The target was a stress-response A/B barrel domain-containing protein from Hyphomicrobiales, possibly one domain of a longer chain, and the binder was an antibody Fv.

Target sequence: MQHMAVFNLRYAPESSEEASFIKTIEYLGTLQGVKNYKVWRQTGAQADFAFAISMEFETVADFRSYMLNEDHLNFAYDKWYPHIRNSMDINLEEMTDKEVGRP

Starting antibody: VH: EVQLVESGGGVVQPGRSLRLSCAASGFTFSDYDMHWVRQAPGKGLEWVAVIRKITGKKYYADSVKGRFTISRDNSKSTLYLQMNNLRAEDTAVYYCAREGIIREGNVVTYLLGFDYWGQGTLVTVSS VL: QSVLTQPPSVSAAPGQKVTISCSGSSSKFEGSFVSWYQQLPGTAPKLLIYDNSERPSGIPDRFSGSKSGTSATLGITGLQTGDEADYYCGTLLVSERRYVFGGGTKLTVL

The two are predicted to dock like this:
């Protein structure tokens, strides 16, 4: 399954605080069960969110373990929430070949 | 409608203890960080303590650290402040305050400020 | 010792504009975000402004906020006698995981 968060920071674009935060969130890619971790910048005009992170989990159970993991929760409170103006979580599973009509 | 109602204030002697309660309604209590803020008579606001949602981590102002304990019971939607070894300078109105979050669908906005307050409960510490 | 400094009082006539300042004494304030609270006589505080300049729903646009460097400002236009209150700035000191308020400003509408 795919987990994404799209977000805006409280800091001005291209500020040192922005750069520091983007470096800080690399930590999330090191947590147990997280695969294919990426940090994204929005390039669409007039989009509601400037940044995203994405990660993958082999199972829904692995994702739930990540969400409840103490290291994840401590990071969220200490390093994420104070710097994020707003955010939205996006949780996806890939549709099967049958569901999308692939042979 | 969001409501916060404090109780448990009263007159106590120095060195004694009190337990304050804050009953919350009109929102999902477990989704919010909760704070205590106090105001001595004729004085300004002083932040006292926070308890985090989910992890339950607690942080205190230096003036109360080691004497006060913040806690919560999510099943009762209630915030608590245990105040031990009370001093005259603890005399104040104690407010329960919610750290604000705006939810619009799946979008969450973090206010880093107190969007709802109770009306307060008076604690008087005197001989 | 106050991290946030506010003037003790300000006054202006009905219909006029007033500003209330909030100054930080540390570099931590430059990277922080300010909220403003109104406390009417005998009542609990009410959030007026968060995130330096944002108004919660129900706060009229004659209340405004700004922050530049070590100073934040609450602006009130079209003053009404019902605006007579104490006003507090506040901010979260992230690295210290504690919240701080300014000393408060008493607004008198004359």
């Amino acid at each position: 399954m795919q987990h994404m968060a799209v977000f805006n920071l409280r800091y001005a674009p291209e500020s040192s605080e922005e750069a520091s935060f983007i470096k800080t969130i690399e930590y999330l890619g090191t947590l147990q069960g997280v695969k294919n971790y990426k940090v994204w910048r929005q390039t669409g005009a007039q989009a509601d969110f400037a940044f995203a992170i994405s990660m993958e989990f082999e199972t829904v159970a692995d994702f739930r373990s990540y969400m409840l993991n103490e290291d994840h929760l401590n990071f969220a409170y200490d390093k994420w929430y104070p710097h994020i103006r707003n955010s939205m979580d996006i949780n996806l599973e890939e549709m099967t070949d049958k569901e999308v009509g692939r042979p | 409608e969001v409501q916060l109602v404090e109780s448990g204030g009263g007159v106590v002697q120095p060195g004694r203890s009190l337990r304050l309660s804050c009953a919350a309604s009109g929102f999902t209590f477990s989704d919010y960080d909760m704070h205590w803020v106090r105001q001595a008579p004729g004085k300004g606001l002083e932040w006292v303590a926070v308890i985090r949602k989910i992890t339950g981590k607690k942080y205190y102002a230096d003036s109360v650290k080691g004497r006060f304990t913040i806690s919560r019971d999510n099943s009762k939607s209630t915030l608590y402040l245990q105040m031990n070894n009370l001093r005259a300078e603890d005399t104040a109105v104690y407010y329960c305050a919610r750290e604000g979050i705006i939810r619009e669908g799946n979008v969450v906005t973090y206010l880093l400020g107190f969007d709802y307050w109770g009306q307060g409960t008076l604690v008087t510490v005197s001989s | 010792q106050s991290v946030l400094t506010q003037p003790p009082s300000v006054s202006a006539a009905p219909g006029q504009k007033v500003t209330i300042s909030c100054s930080g004494s540390s570099s931590k304030f430059e990277g922080s975000f300010v909220s403003w609270y109104q406390q009417l006589p005998g009542t609990a505080p009410k959030l007026l402004i968060y995130d330096n300049s944002e108004r919660p729903s129900g706060i009229p646009d004659r209340f405004s906020g700004s922050k530049s460097g070590t100073s934040a400002t609450l602006g009130i236009t079209g003053l009404q006698t019902g605006d007579e209150a104490d006003y507090y700035c506040g901010t979260l000191l992230v690295s210290e995981r504690r919240y701080v308020f300014g000393g408060g400003t008493k607004l008198t509408v004359l």

The site comprised a helical stretch from Leu73 to Asp78, a loop bearing Tyr81, Pro82 and Ile84, and a strand from Arg85 to Asp89, with Arg10, Tyr11 and Phe49 on nearby loops. Each chain is numbered sequentially, and residues without a heavy-chain or light-chain label belong to the target. All structures and outcomes here were computed, not measured. Each candidate was built from, and compared with, the best design so far, the incumbent.

## Candidate 1

The first candidate combined heavy-chain N106R+V108I+L112F with light-chain F33L. Heavy-chain Asn106 had rested on Met88, Val108 had shared a backbone hydrogen bond with Ser87, and Leu112 had touched Arg10 and Pro82. Light-chain Phe33 had lain against Arg10 and Tyr11.

It came out behind in the prediction. Heavy-chain Phe112 added a contact with Tyr81, but light-chain Leu33 no longer reached Tyr11. Losing that aromatic pairing may have outweighed the gain.

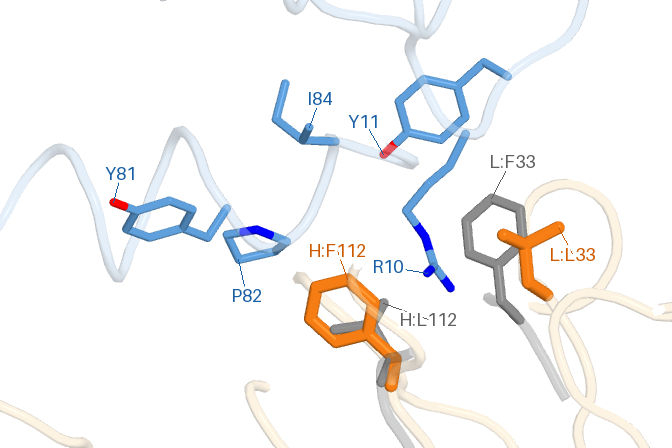
Heavy-chain L112F and light-chain F33L near Arg10, Tyr11, Tyr81 and Pro82, with old side chains gray, new ones orange and target residues blue. Dashes in these pictures mark polar contacts in a single prediction; only those that persist from model to model count as bonds in the text.

## Candidate 2

Heavy-chain I54V+T109I altered the residues touching Leu73 and Asn86, respectively.

The pair was predicted to be very harmful. Both contacts survived, leaving the drop unexplained, although valine offers less hydrophobic surface than isoleucine, and isoleucine lacks threonine's hydroxyl.

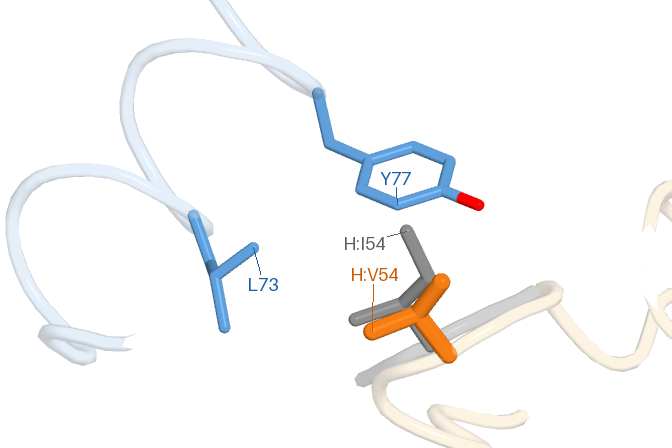
Heavy-chain I54V beside Leu73 and Tyr77.

## Candidate 3

Next came heavy-chain K53R+K57E+T109N. Of these, Lys53 had touched Tyr77 and bonded to it through the backbone, Lys57 had hydrogen-bonded to Asn74, and Thr109 had met Asn86.

The candidate fell far behind in the prediction. Both hydrogen bonds vanished, and heavy-chain Glu57 sat near Asp78, where repulsion was likely. Heavy-chain Asn109 only grazed the strand, and its neighbor Tyr110 lost a backbone bond to Arg85.

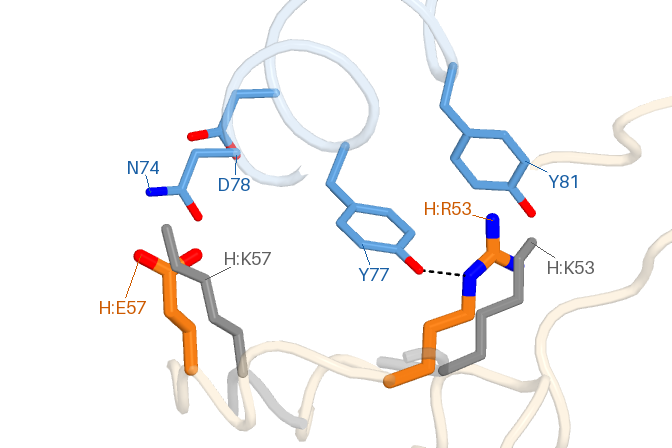
Heavy-chain K53R+K57E near Asn74, Tyr77 and Asp78.

## Candidate 4

Heavy-chain V107D+T109V+L111F fell within CDR-H3, where Val107 had nestled against Phe49 and Met88, Thr109 had touched Asn86, and Leu111 had brushed Arg10.

These changes were expected to hurt badly, and no reliable pose emerged. A carboxylate at a hydrophobic patch was a plausible cause, though every replacement of heavy-chain Thr109 had now accompanied a large drop.

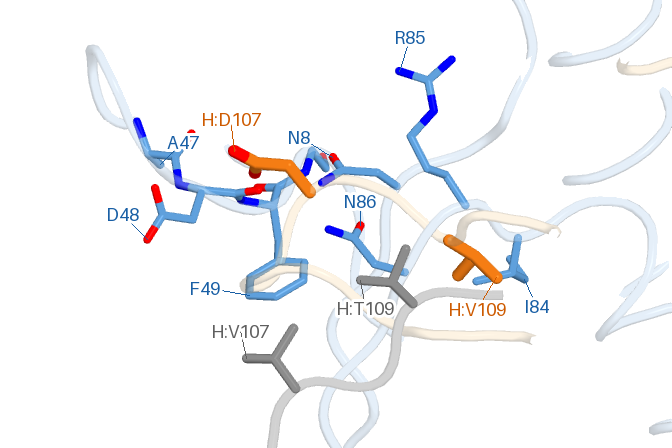
Heavy-chain V107D+T109V, laid onto the earlier design's pose, near Phe49, Arg85 and Asn86.

## Candidate 5

Heavy-chain K57S+L112E replaced the lysine bonded to Asn74 and the leucine lying against Arg10 and Pro82.

The prediction put it far behind, with no dependable placement on the target. Glutamate might seem a natural partner for Arg10, but leucine had probably supplied useful nonpolar contact with the arginine's stem and the proline ring. Serine may also have been too short to reach Asn74.

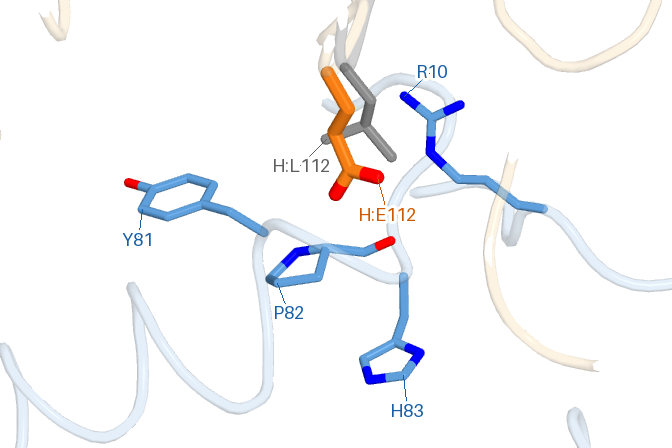
Heavy-chain L112E beside Arg10, Tyr81 and Pro82.

## Candidate 6

Heavy-chain N106G removed the side chain resting on Met88, while light-chain R97H changed a residue with no steady target contact.

Together they were predicted to be harmless but no improvement, so the starting design remained the incumbent. The glycine skimmed Ser87, Met88 and Asp89, the histidine grazed Asp78, and heavy-chain Val107 gained a contact with Asn86. The asparagine side chain appeared dispensable.

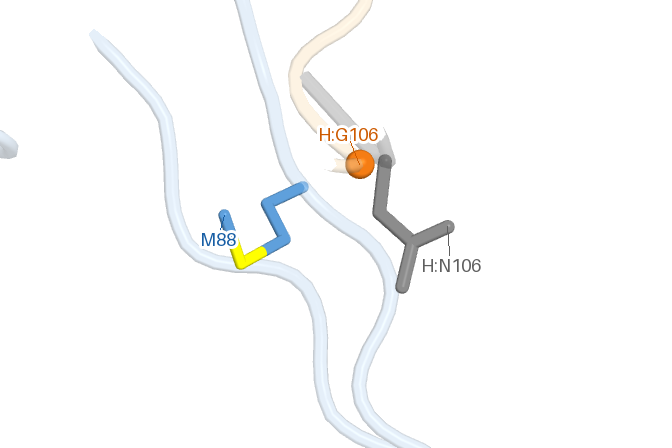
Heavy-chain N106G beside Met88.

## Candidate 7

Heavy-chain N106G+V108E again removed the asparagine at Met88, this time also replacing the valine whose backbone paired with Ser87.

It came out ahead in the prediction and became the incumbent. Heavy-chain Glu108 kept the backbone bond, Val107 again reached Asn86, and Lys53 gained a further hydrogen bond to Tyr77. Comparison with candidate 6 pointed toward the glutamate, although that candidate's light-chain change clouded the inference, and no new glutamate contact explained the gain.

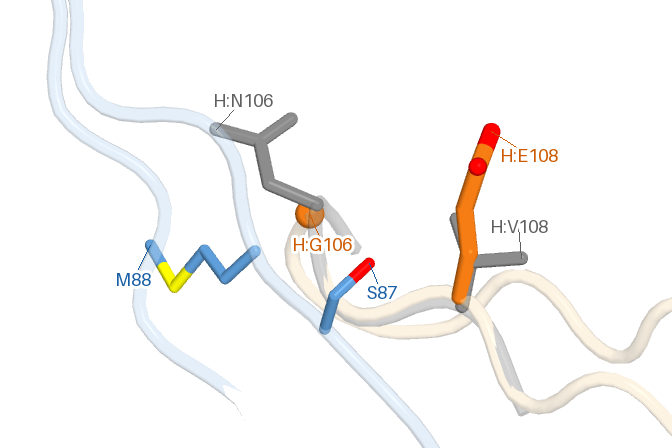
Heavy-chain N106G+V108E beside Ser87 and Met88.

## Candidate 8

Heavy-chain K53L was paired with light-chain D51W. The lysine had hydrogen-bonded to Tyr77, and the aspartate had formed salt bridges with Arg10 and Arg85.

The combination was predicted to be severely harmful and yielded no trustworthy pose. Tryptophan would have put a bulky, neutral ring where a small acid had balanced two positive charges, while leucine offered Tyr77 no polar side chain.

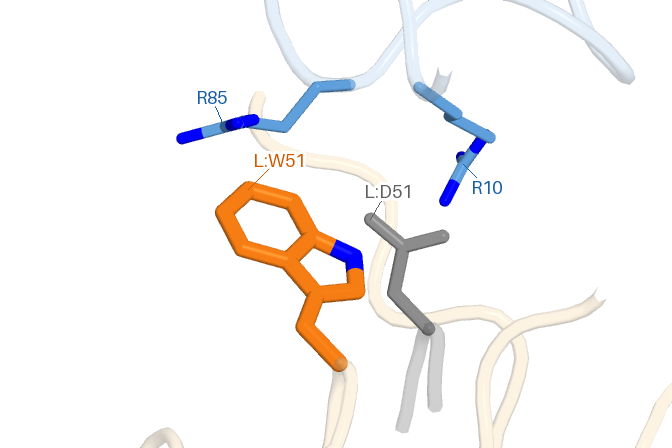
Light-chain D51W beside Arg10 and Arg85.

## Candidate 9

This candidate joined heavy-chain D33N+R52E+L112F to light-chain D51S. Heavy-chain Asp33 had hydrogen-bonded to Tyr77, Arg52 had touched Tyr77 and paired with Asp78, and Leu112 had covered Arg10 and Pro82. Light-chain Asp51 had bridged Arg10 and Arg85.

It finished far behind in the prediction. Heavy-chain Asn33 and light-chain Ser51 made no steady contacts, heavy-chain Glu52 faced the like charge of Asp78, and heavy-chain Lys53 lost its bonds to Tyr77. New contacts, including heavy-chain Phe112 with Ile84, apparently could not offset these polar losses.

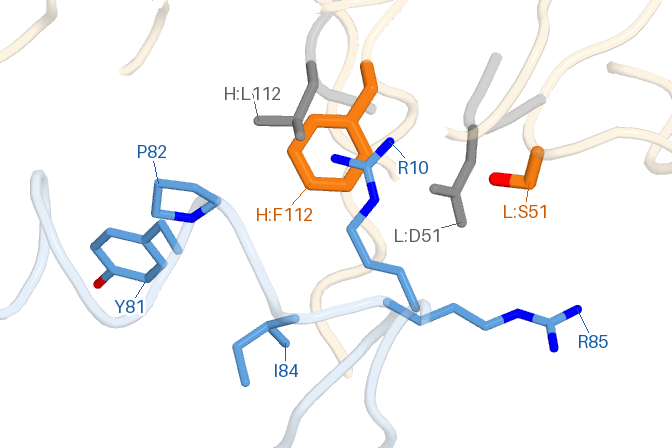
Heavy-chain L112F and light-chain D51S near Arg10, Pro82, Ile84 and Arg85.

## Candidate 10

Heavy-chain D33Y+I54L+V107L came with light-chain E54D. Heavy-chain Asp33 had bonded to Tyr77, Ile54 had touched Leu73, and Val107 had met Phe49, Asn86 and Met88. Light-chain Glu54 had formed a salt bridge with Arg85.

The set was expected to hurt. The Leu73 contact and the salt bridge persisted, but heavy-chain Tyr33 traded the hydrogen bond for packing against Tyr77 and Tyr81, and heavy-chain Lys53 lost its backbone bond to Tyr77. Heavy-chain Leu107 missed Met88, suggesting that shape mattered there as well as hydrophobicity.

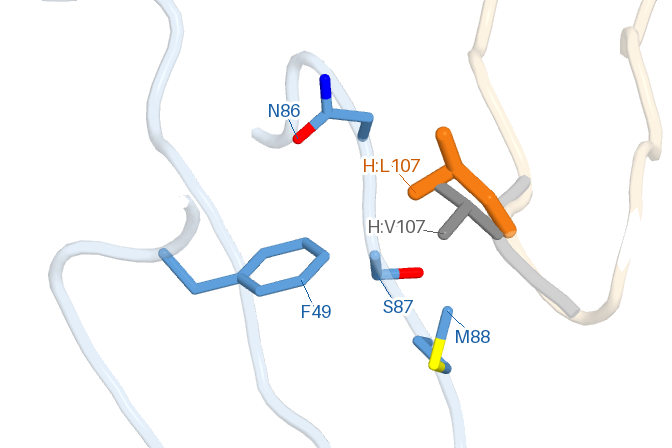
Heavy-chain V107L among Phe49, Asn86 and Met88.

## Candidate 11

Heavy-chain R52Y+I54L was combined with light-chain K28N. The arginine had contacted Tyr77 and Asp78, the isoleucine Leu73, and the lysine nothing consistently.

The changes were predicted to be helpful, and all three passed into the new incumbent. Heavy-chain Tyr52 lay against Tyr77, while heavy-chain Leu54 touched both Leu73 and Tyr77 and made a backbone hydrogen bond to the latter. Closer packing around Tyr77 may have repaid the loss of the Asp78 salt bridge and one bond from heavy-chain Lys53. The leucine had also appeared in candidate 10, so it guaranteed nothing by itself.

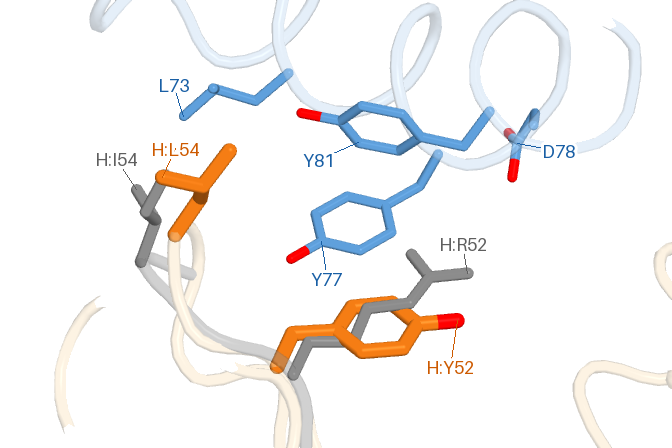
Heavy-chain R52Y+I54L near Leu73, Tyr77 and Asp78.

## Candidate 12

The next changes were heavy-chain Y52I+L54A+Y110H and light-chain D51Y. Heavy-chain Tyr52 and Leu54 had covered Tyr77, with the leucine also on Leu73. Heavy-chain Tyr110 had touched Tyr81 and Ile84 and hydrogen-bonded to Arg10, Arg85 and Ser87, while light-chain Asp51 had paired with both arginines.

The result lay far behind in the prediction, and the antibody adopted a different pose. Heavy-chain His110 now met Leu68, Glu70 and Leu73, and light-chain Tyr51 met Arg64 and Leu68. Removing several anchors at once had probably undone the original fit.

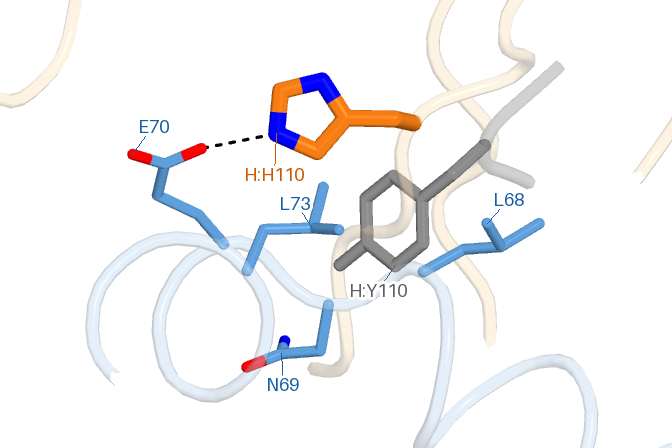
Heavy-chain Y110H near Leu68, Glu70 and Leu73, with the old binder laid onto the new pose.

## Candidate 13

Heavy-chain Y52R+K57N+V107I+E108V included two reversions. In that chain, Tyr52 had touched Tyr77, Lys57 had engaged Glu70 and Asn74, Val107 had met Phe49, Asn86 and Met88, and Glu108 had paired its backbone with Ser87.

The prediction placed it behind the incumbent. Most contacts held and the restored arginine regained Asp78, but the Glu70 salt bridge disappeared, as did the bond from heavy-chain Tyr110 to Ser87. Those losses may have contributed, though no single change could be blamed.

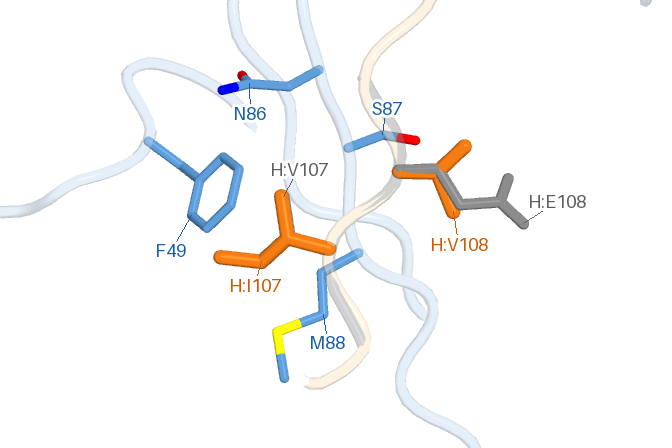
Heavy-chain V107I+E108V near Phe49, Asn86, Ser87 and Met88.

## Candidate 14

Heavy-chain G106R accompanied light-chain F33L+R97D. The glycine had skimmed the strand, the phenylalanine had touched Arg10 and Tyr11, and the arginine by now formed a salt bridge with Asp78.

This combination was expected to hurt greatly, and its pose was unresolved. Reversing the charge opposite Asp78 was a likely cause, although the other two substitutions had also appeared in candidate 1, which fell behind.

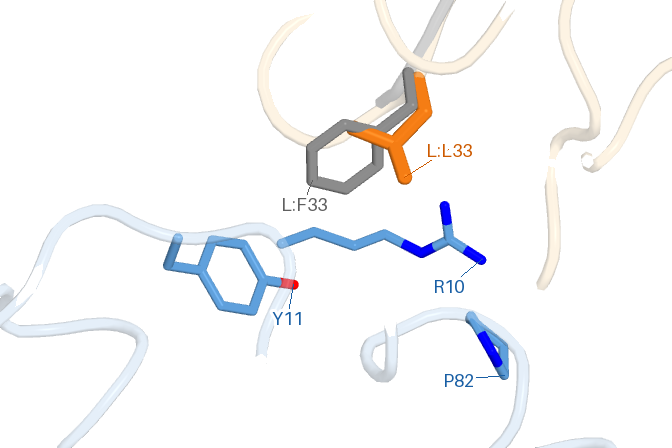
Light-chain F33L, laid onto the earlier design's pose, near Arg10 and Tyr11.

## Candidate 15

Heavy-chain K53H+G113A was joined to light-chain L92W+V94T. Heavy-chain Lys53 had made a backbone bond to Tyr77 and light-chain Val94 had touched Pro82, while the other two positions lacked steady contacts.

It came out ahead in the prediction, and all four changes were kept. Heavy-chain His53 added a second hydrogen bond to Tyr77, a possible source of the gain. Light-chain Thr94 stayed on Pro82, though light-chain Glu54 lost its salt bridge to Arg85. The alanine and tryptophan made no steady target contact, so any contribution was presumably indirect.

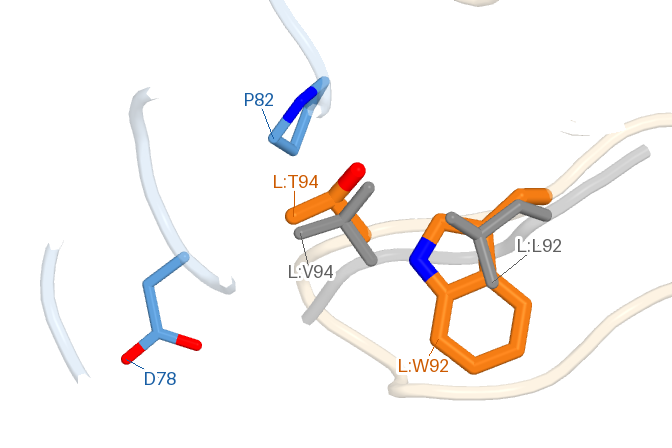
Light-chain L92W+V94T with Asp78 and Pro82.

## The final design

Candidate 15 was the best overall, far ahead of the start in the prediction and with a confidently modelled interface. It carried heavy-chain R52Y+K53H+I54L+N106G+V108E+G113A and light-chain K28N+L92W+V94T.

Final antibody: VH: EVQLVESGGGVVQPGRSLRLSCAASGFTFSDYDMHWVRQAPGKGLEWVAVIYHLTGKKYYADSVKGRFTISRDNSKSTLYLQMNNLRAEDTAVYYCAREGIIREGGVETYLLAFDYWGQGTLVTVSS VL: QSVLTQPPSVSAAPGQKVTISCSGSSSNFEGSFVSWYQQLPGTAPKLLIYDNSERPSGIPDRFSGSKSGTSATLGITGLQTGDEADYYCGTWLTSERRYVFGGGTKLTVL

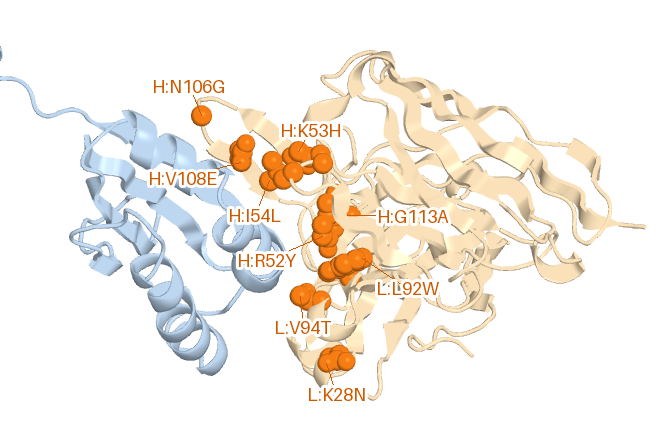
The final complex, with the target pale blue, the binder pale orange and side chains differing from the start as orange spheres.

## What the target wants

At the helix, the predictions favored surrounding Tyr77 with hydrogen bonds from heavy-chain Asp33 and His53 and packing from heavy-chain Tyr52, Leu54 and Thr55, the last two also covering Leu73. Heavy-chain Lys57 served Asn74, and light-chain Arg97 balanced Asp78.

Along the strand, they favored backbone pairing through heavy-chain Glu108 and Tyr110, with the tyrosine also touching Tyr81 and Ile84. Heavy-chain Val107 supplied a compact hydrophobic group for Phe49 and Met88, and heavy-chain Thr109 met Asn86. Around Arg10, the preferred arrangement was a small acid at light-chain 51 that also reached Arg85, an aromatic ring at light-chain 33 against Tyr11, and leucine at heavy-chain 112 against Pro82.

The predictions disfavored acids facing Asp78 or replacing the hydrophobic heavy-chain residues 107 and 112, smaller side chains at heavy-chain 54, and any replacement tried for light-chain Asp51 or heavy-chain Thr109. Because every candidate carried several changes, these preferences remained inferences from combinations.